Substitutions in a nanobody against an Asp23/Gls24 family protein

The target is an Asp23/Gls24 family envelope stress response protein from Candidatus Acetothermia bacterium: MAEARVEVQLPFGRLVLRPEVLAAIVGKTVDQIEGVKLWHPKGFMGVLGGESGVELDFPEPGVISVNVKIAVMYGYPVHEVAQGVQQAVREALEGFAGVRAKEVNVYVQEVFLPELELEGGEDAAE

The starting binder is a 113-residue nanobody, numbered sequentially rather than by an antibody scheme: DVQLVESGGGLVQPGGSLRLSCAASESILGIPTLAWYRQGPGEQRELVAVIIGSRVTIYADSVKGRFTISRDNAKNMVYLLMSNLRPEDTAVYYCNRGKKAPWGQGTQVTVSS

Co-folded model of the target and the binder:
């Protein structure tokens, strides 16, 4: 079975991108968004090198669909944050890879609290 | 390592307007999140507005409908347009990309009659 990959035309040939590269761009982008982090399975799944919260589908040649699992910090409006994730991911794929995403599906897997240990946690400029 | 420098603060009467500017030392084109925060006297720093990507904006409830965040990637600028200002908006305002990025000096906004 041939591996899925994305090809982008260049002036003197093609750029060939493996799915892992595209997933890394998505994951890094999500982790830079305030109040959001890429969701990962914990425990035994993490020990086994559990899959990242990014899944790509290739519905047509040159077109990708992105599925991203996130955790959102309590206090951030989930609906707007999800729209922000969509926007940032689409822009990153276009800007870094020249790849157009047909859709970006955002799955909110959990809501987490800011770390509040001994009143000093948040003031440490996290 | 991008540095962000805030400006545009000042003294304004209630109901007035100000536009804050944040100049970046490098291109902001690849930065997915830029935000304005503020810290009033004796208070913790709080999020005021965030822009995610080029168009998605999120505001604290206290400023919705009065403040507008925007970014100009070509000029490496982030803006906060503040209108209908109230005394409780008095604070030092900071521009930051979040996620442990260092804070600038900020710009003081004082709303007083």

At the start, the binder's CDR2 lies along the target helix spanning E80 to E91. CDR1 meets target T29 and Q32, CDR3 reaches target Q32, E34 and V36, and binder framework residue L47 rests on target Y76. All structures and binding effects here are computed predictions, not measurements.

Each trial makes one substitution in the incumbent, the best binder so far, and is judged against it.

Problem 1. Binder R55 in CDR2 lies against target Q87. With R55->T, is predicted binding tightened or loosened?

Solution. Tightened, and this variant becomes the incumbent. T55 only grazes Q87, and binder S54 loses its hydrogen bond to that residue, so the contacts do not explain the gain.

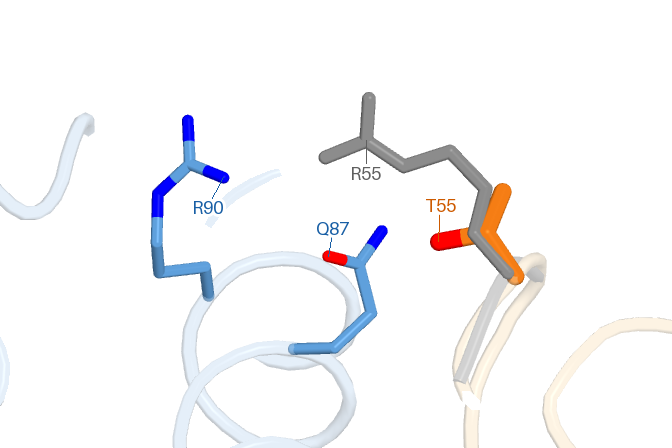
R55->T is shown with the old side chain in gray, the new one in orange, and target Q87 and R90 in blue. The close-ups each come from a single predicted structure, whose polar contacts are dashed; the text counts only contacts that most of the models share.

Problem 2. Binder G98 in CDR3 grazes target E34. Does G98->S represent an improvement in predicted binding?

Solution. No, a regression. Serine adds no real contact, and binder K99 stops packing against target Q32. A side chain here may shift the loop.

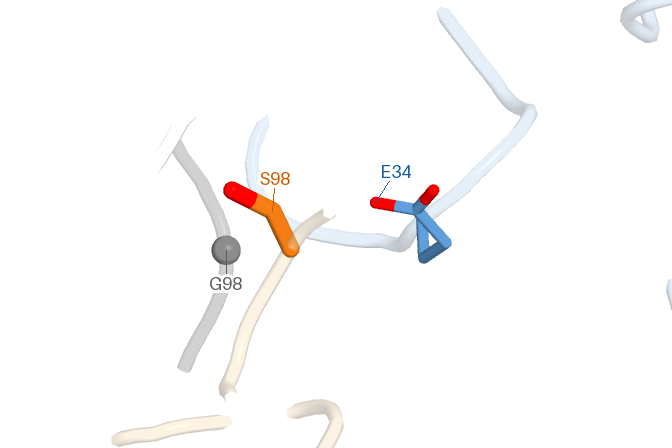
G98->S is shown with target E34.

Problem 3. Binder G53 in CDR2 lightly brushes target Q87, A88 and E91. Is G53->S worth pursuing?

Solution. No, it is predicted to bind worse. Serine packs against Q87 and hydrogen-bonds to E91, but binder S54 loses its backbone bond to E91 and binder V56 loses its packing against Q87. The new contacts seem to displace more useful ones.

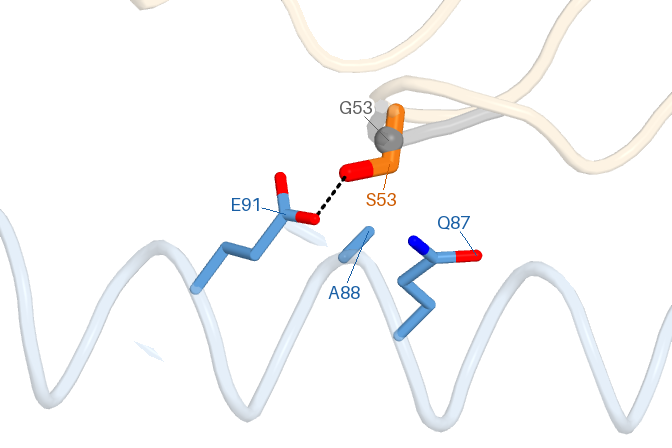
G53->S is shown with target Q87, A88 and E91.

Problem 4. Binder G30 in CDR1 just reaches target Q32 and F96. Does G30->E cost anything in predicted binding?

Solution. Yes, it costs some. Glutamate does pack against F96, but its charge probably suits that nonpolar ring poorly.

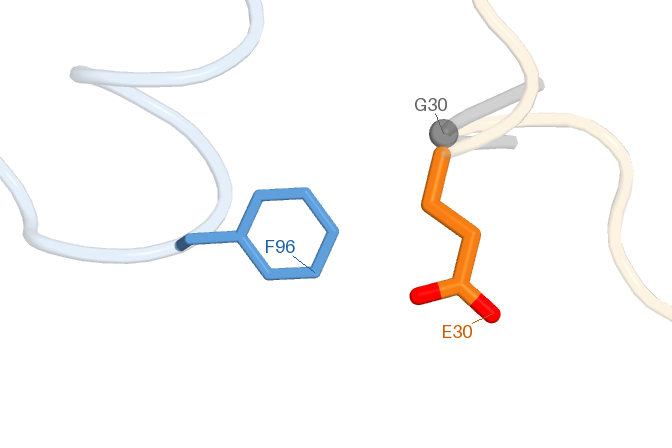
G30->E is shown with target F96.

Problem 5. Binder S54 in CDR2 hydrogen-bonds to target E91 through both backbone and side chain. What is S54->H likely to do to binding?

Solution. The prediction is a sharp decline. No reliable bound structure emerges, but a bulky ring plausibly cannot reproduce serine's paired bonds.

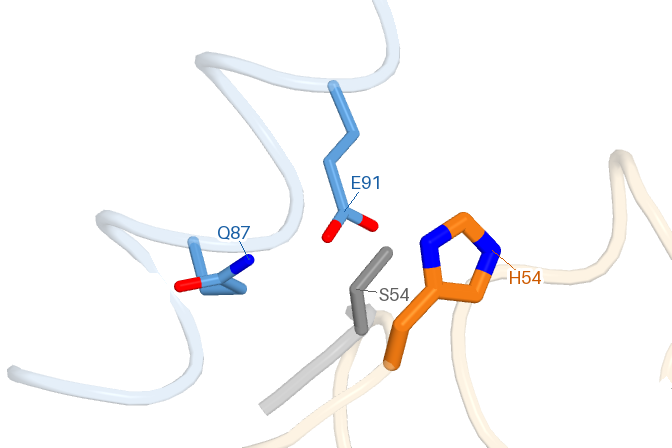
S54->H is shown with target Q87 and E91.

Problem 6. Binder G53 skims target Q87, A88 and E91. With G53->Y, is predicted binding tightened or loosened?

Solution. Greatly loosened, and the binder cannot be placed with confidence. Since serine also hurts, the loop may sit too near the helix to accept a side chain without moving.

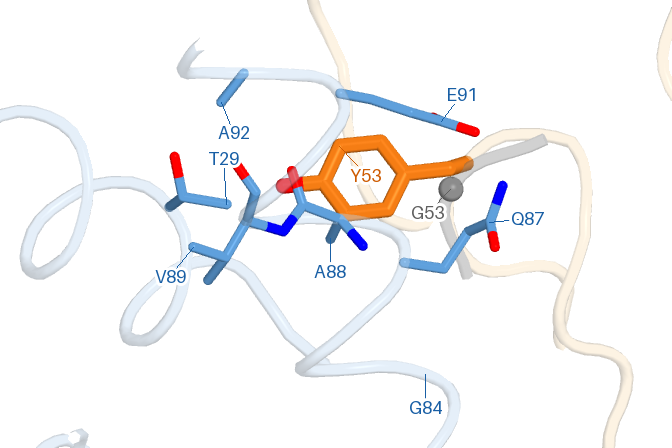
G53->Y is laid onto the earlier design's pose, with target residues including Q87, A88 and E91.

Problem 7. Binder G98 has only marginal contact with target E34. Does G98->M improve predicted binding?

Solution. No, it is a large regression, with no dependable pose. Methionine may be too bulky for this part of CDR3.

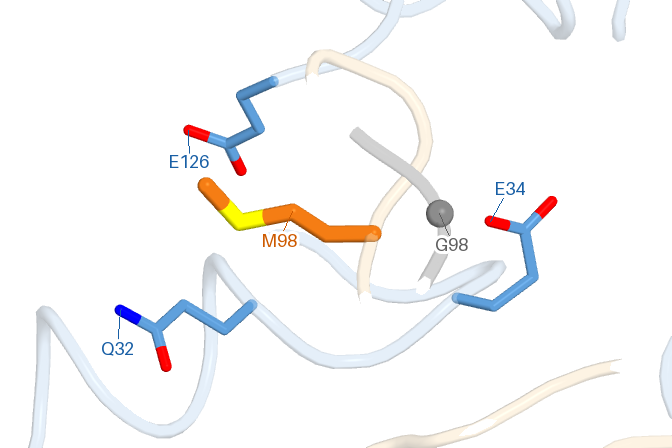
G98->M is shown with target Q32, E34 and E126.

Problem 8. Binder P32 in CDR1 rests against target Q32. Is P32->Y worth pursuing?

Solution. No, it is predicted to bind far worse, and its placement is uncertain. Compact, rigid proline may shape CDR1 in a space that tyrosine overfills.

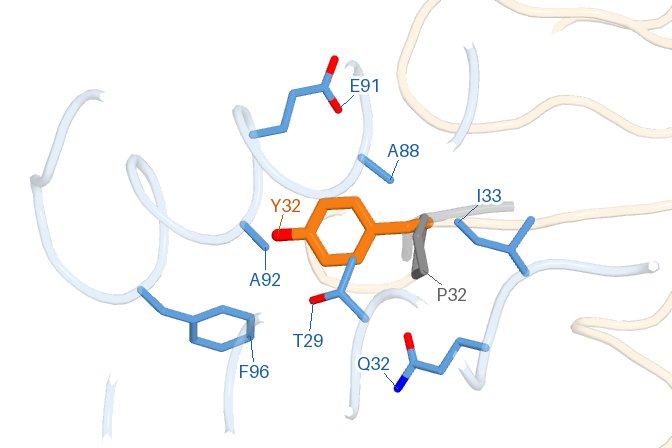
P32->Y is shown with target residues including T29, Q32 and I33.

Problem 9. Binder I52 in CDR2 sits against target I33 and G84. Does I52->W cost anything in predicted binding?

Solution. Yes, a great deal, and no convincing complex forms. Target G84 has no side chain and allows a close approach, which tryptophan probably blocks.

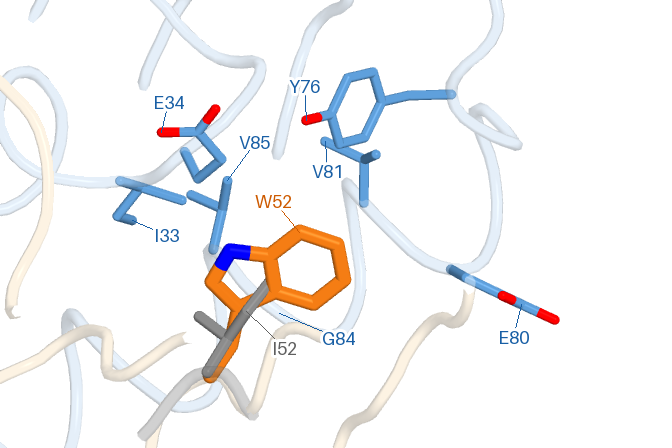
I52->W is shown with target residues including I33, V81 and G84.

Problem 10. Binder I58 in CDR2 nestles against target P77, E80 and V81. What is I58->V likely to do to binding?

Solution. It is expected to diminish it greatly. There is no reliable pose to inspect, but isoleucine's extra carbon may be needed to fill this largely nonpolar patch.

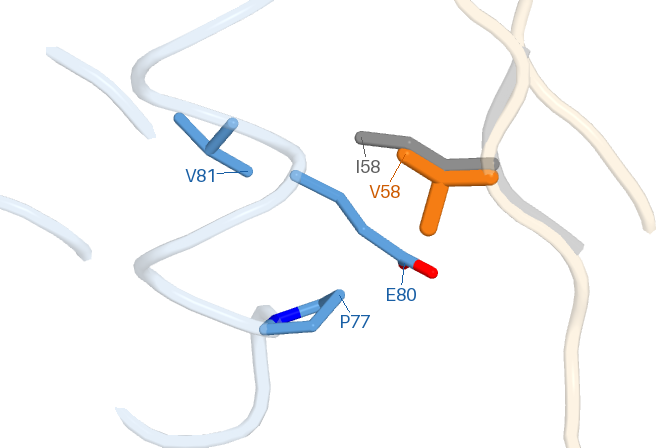
I58->V is shown with target P77, E80 and V81.

Problem 11. Binder V56 in CDR2 lies on target Q83, G84 and Q87. With V56->T, is modelled binding tightened or loosened?

Solution. Loosened, by the look of it. Threonine keeps the packing with Q83 and G84 but loses Q87. The two side chains are similar in shape, so the polar hydroxyl is the likely cause.

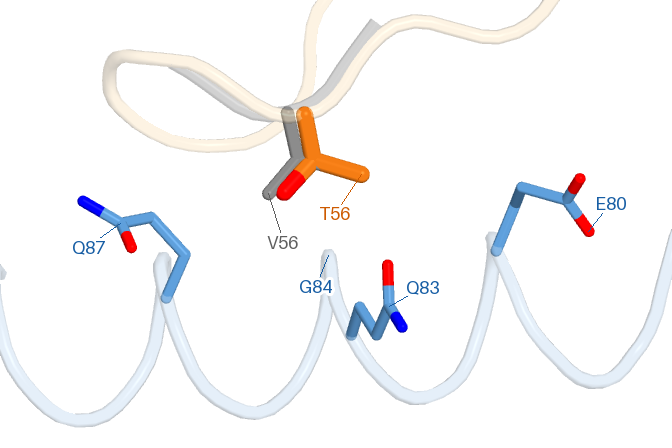
V56->T is shown with target E80, Q83, G84 and Q87.

Problem 12. Binder S54 holds target E91 with two hydrogen bonds. Does S54->K represent an improvement in predicted binding?

Solution. No, a regression. Lysine keeps the backbone bond and leans on E91, but the side-chain bond goes, as does binder K99's packing against target Q32. Opposite charge apparently cannot replace a well-placed hydroxyl.

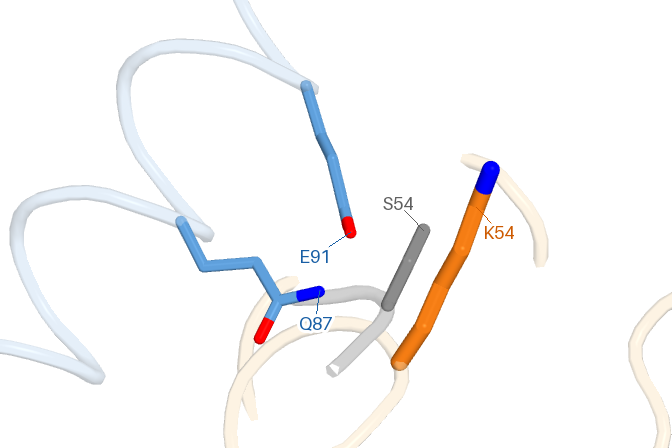
S54->K is shown with target Q87 and E91.

Problem 13. Binder R97 in CDR3 grazes target Q32. Is R97->L worth pursuing?

Solution. Not for binding, which is predicted to stay about the same, so the incumbent stands. Leucine makes no lasting target contact, while binder T33 gains packing against target I33. The arginine seems to contribute little in this design.

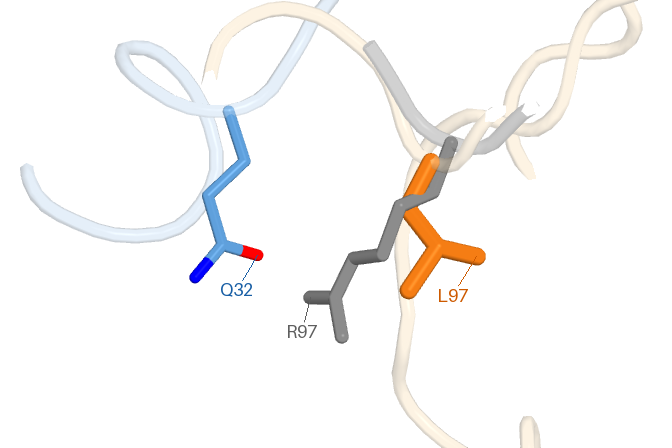
R97->L is shown with target Q32.

Problem 14. Binder S54 bonds to target E91 by its hydroxyl and its backbone. Does S54->G cost anything in predicted binding?

Solution. Yes, the loss is large and the pose unresolved. Glycine removes the hydroxyl and may slacken the loop. Together with histidine and lysine, it suggests that serine's particular bonding geometry matters.

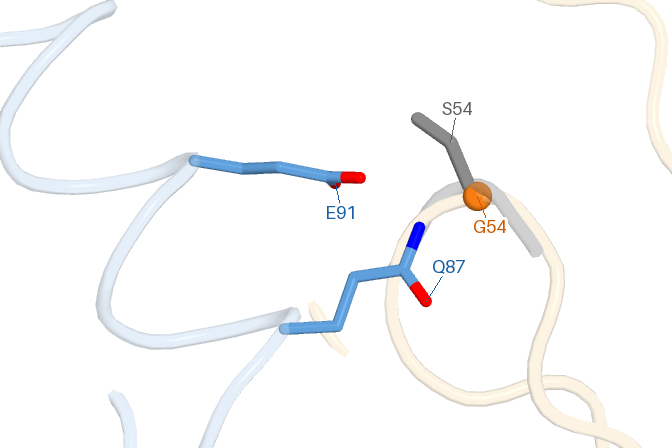
S54->G is shown with target Q87 and E91.

Problem 15. Binder V56 covers target Q83, G84 and Q87. What is V56->P likely to do to binding?

Solution. It is predicted to diminish it severely, leaving no trustworthy pose. Although nonpolar, proline restricts the backbone and lacks an amide hydrogen, so it may distort CDR2.

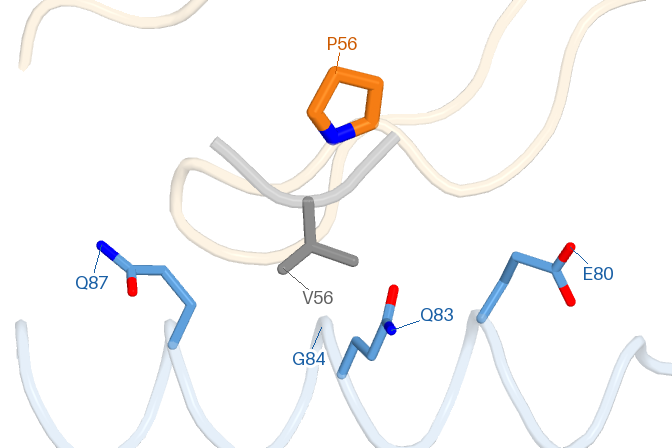
V56->P is shown with target E80, Q83, G84 and Q87.

Problem 16. Binder G30 brushes target Q32 and F96. With G30->L, is predicted binding tightened or loosened?

Solution. Tightened, and L30 joins T55 in the incumbent. Leucine packs against target G95 and F96. Elsewhere, binder T33 gains packing against target I33, and binder R97 hydrogen-bonds to target Q32. Glutamate also reaches F96 yet fares worse, so leucine's nonpolar character probably makes the difference.

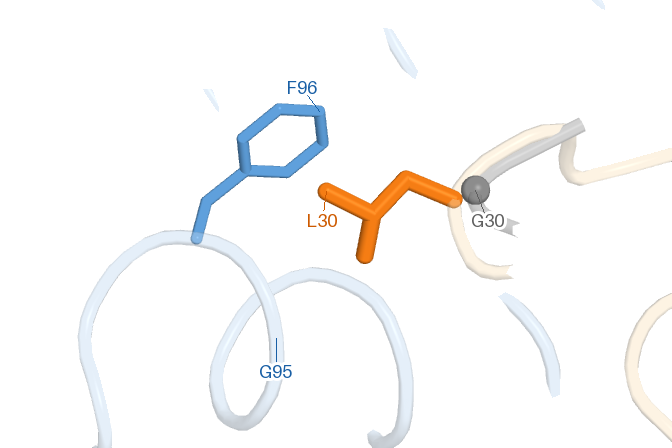
G30->L is shown with target G95 and F96.

Problem 17. Binder T33 in CDR1 now rests against target I33. Does T33->S represent an improvement in predicted binding?

Solution. Yes, a large one, and it is carried into the incumbent. Serine keeps that packing and adds a hydrogen bond to the backbone of target E34, while binder L47 and V50 gain packing against E34. Dropping the methyl group may free the hydroxyl to bond and let the surfaces settle closer.

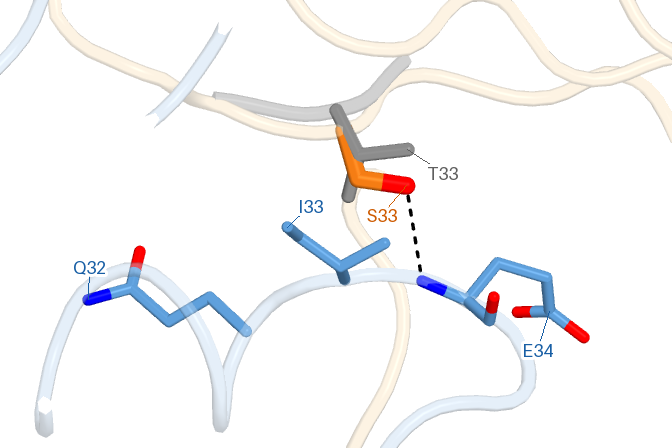
T33->S is shown with target Q32, I33 and E34.

Problem 18. Binder P32 sits against target T29 and Q32. Is P32->I worth pursuing?

Solution. No, it is predicted to bind far worse. Isoleucine touches the same residues, but binder L30 loses target G95, binder L47 loses target E34, and binder S54 loses a backbone bond to target Q87. As with tyrosine, extra bulk or lost rigidity may disturb how the binder sits.

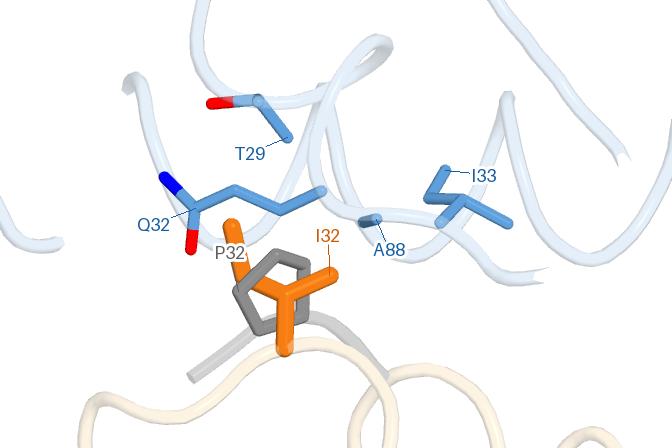
P32->I is shown with target T29, Q32, I33 and A88.

Problem 19. Binder G98 has no persistent target contact in the present incumbent. Does G98->S cost anything here?

Solution. No, predicted binding roughly holds, and the incumbent stays. Serine likewise makes no stable contact. Binder R97 loses its hydrogen bond to target Q32, and binder K99 loses those to the backbone of target D31 and V36. The contacts do not explain why the cost seen in trial 2 disappears, though the altered CDR1 may compensate.

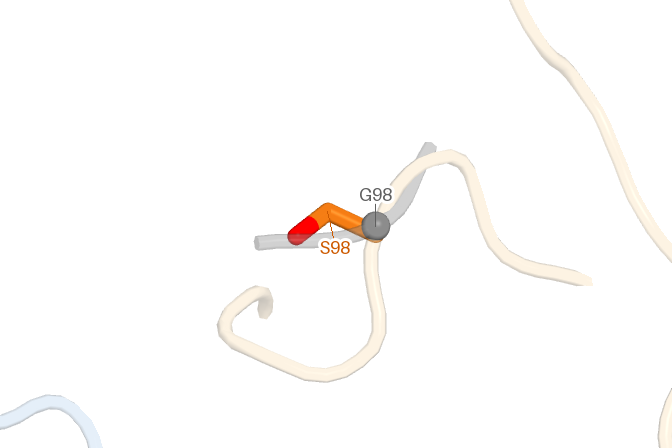
G98->S is shown with no target residue near enough to draw.

The best design overall carries R55->T, G30->L and T33->S, and is predicted to bind far better than the start, with a confidently modelled interface. Its sequence is: DVQLVESGGGLVQPGGSLRLSCAASESILLIPSLAWYRQGPGEQRELVAVIIGSTVTIYADSVKGRFTISRDNAKNMVYLLMSNLRPEDTAVYYCNRGKKAPWGQGTQVTVSS

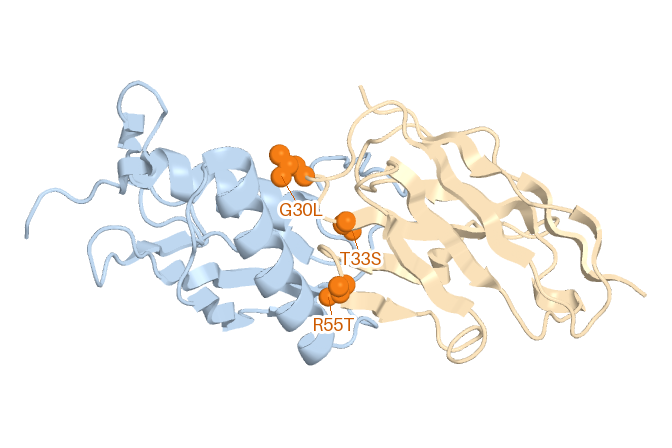
The final complex shows the target in pale blue, the binder in pale orange, and the side chains changed from the start as orange spheres.

Against this target, the predictions favor a CDR2 closely fitted to the helix. Binder I52, V56 and I58 supply branched nonpolar side chains over target I33 and the surface from P77 to Q87. Binder G53 appears to leave room for S54 to bond twice to target E91. Threonine is preferred to arginine at binder position 55, and in the final design it hydrogen-bonds to target Q87.

In CDR1, they favor nonpolar L30 against target G95 and F96, compact P32 against target T29 and Q32, and a small hydroxyl side chain, S33, bonding to the backbone of target E34. Binder Y37, L47 and V50 also meet E34, and binder K99 bonds to the target backbone, but these four are untested.

The predictions argue against added bulk at binder positions 32, 52 and 53, shortening I58, replacing S54, threonine or proline at 56, and glutamate at 30. Glycine remains the safest choice at binder position 98. A new contact is best judged alongside whatever its neighbors lose.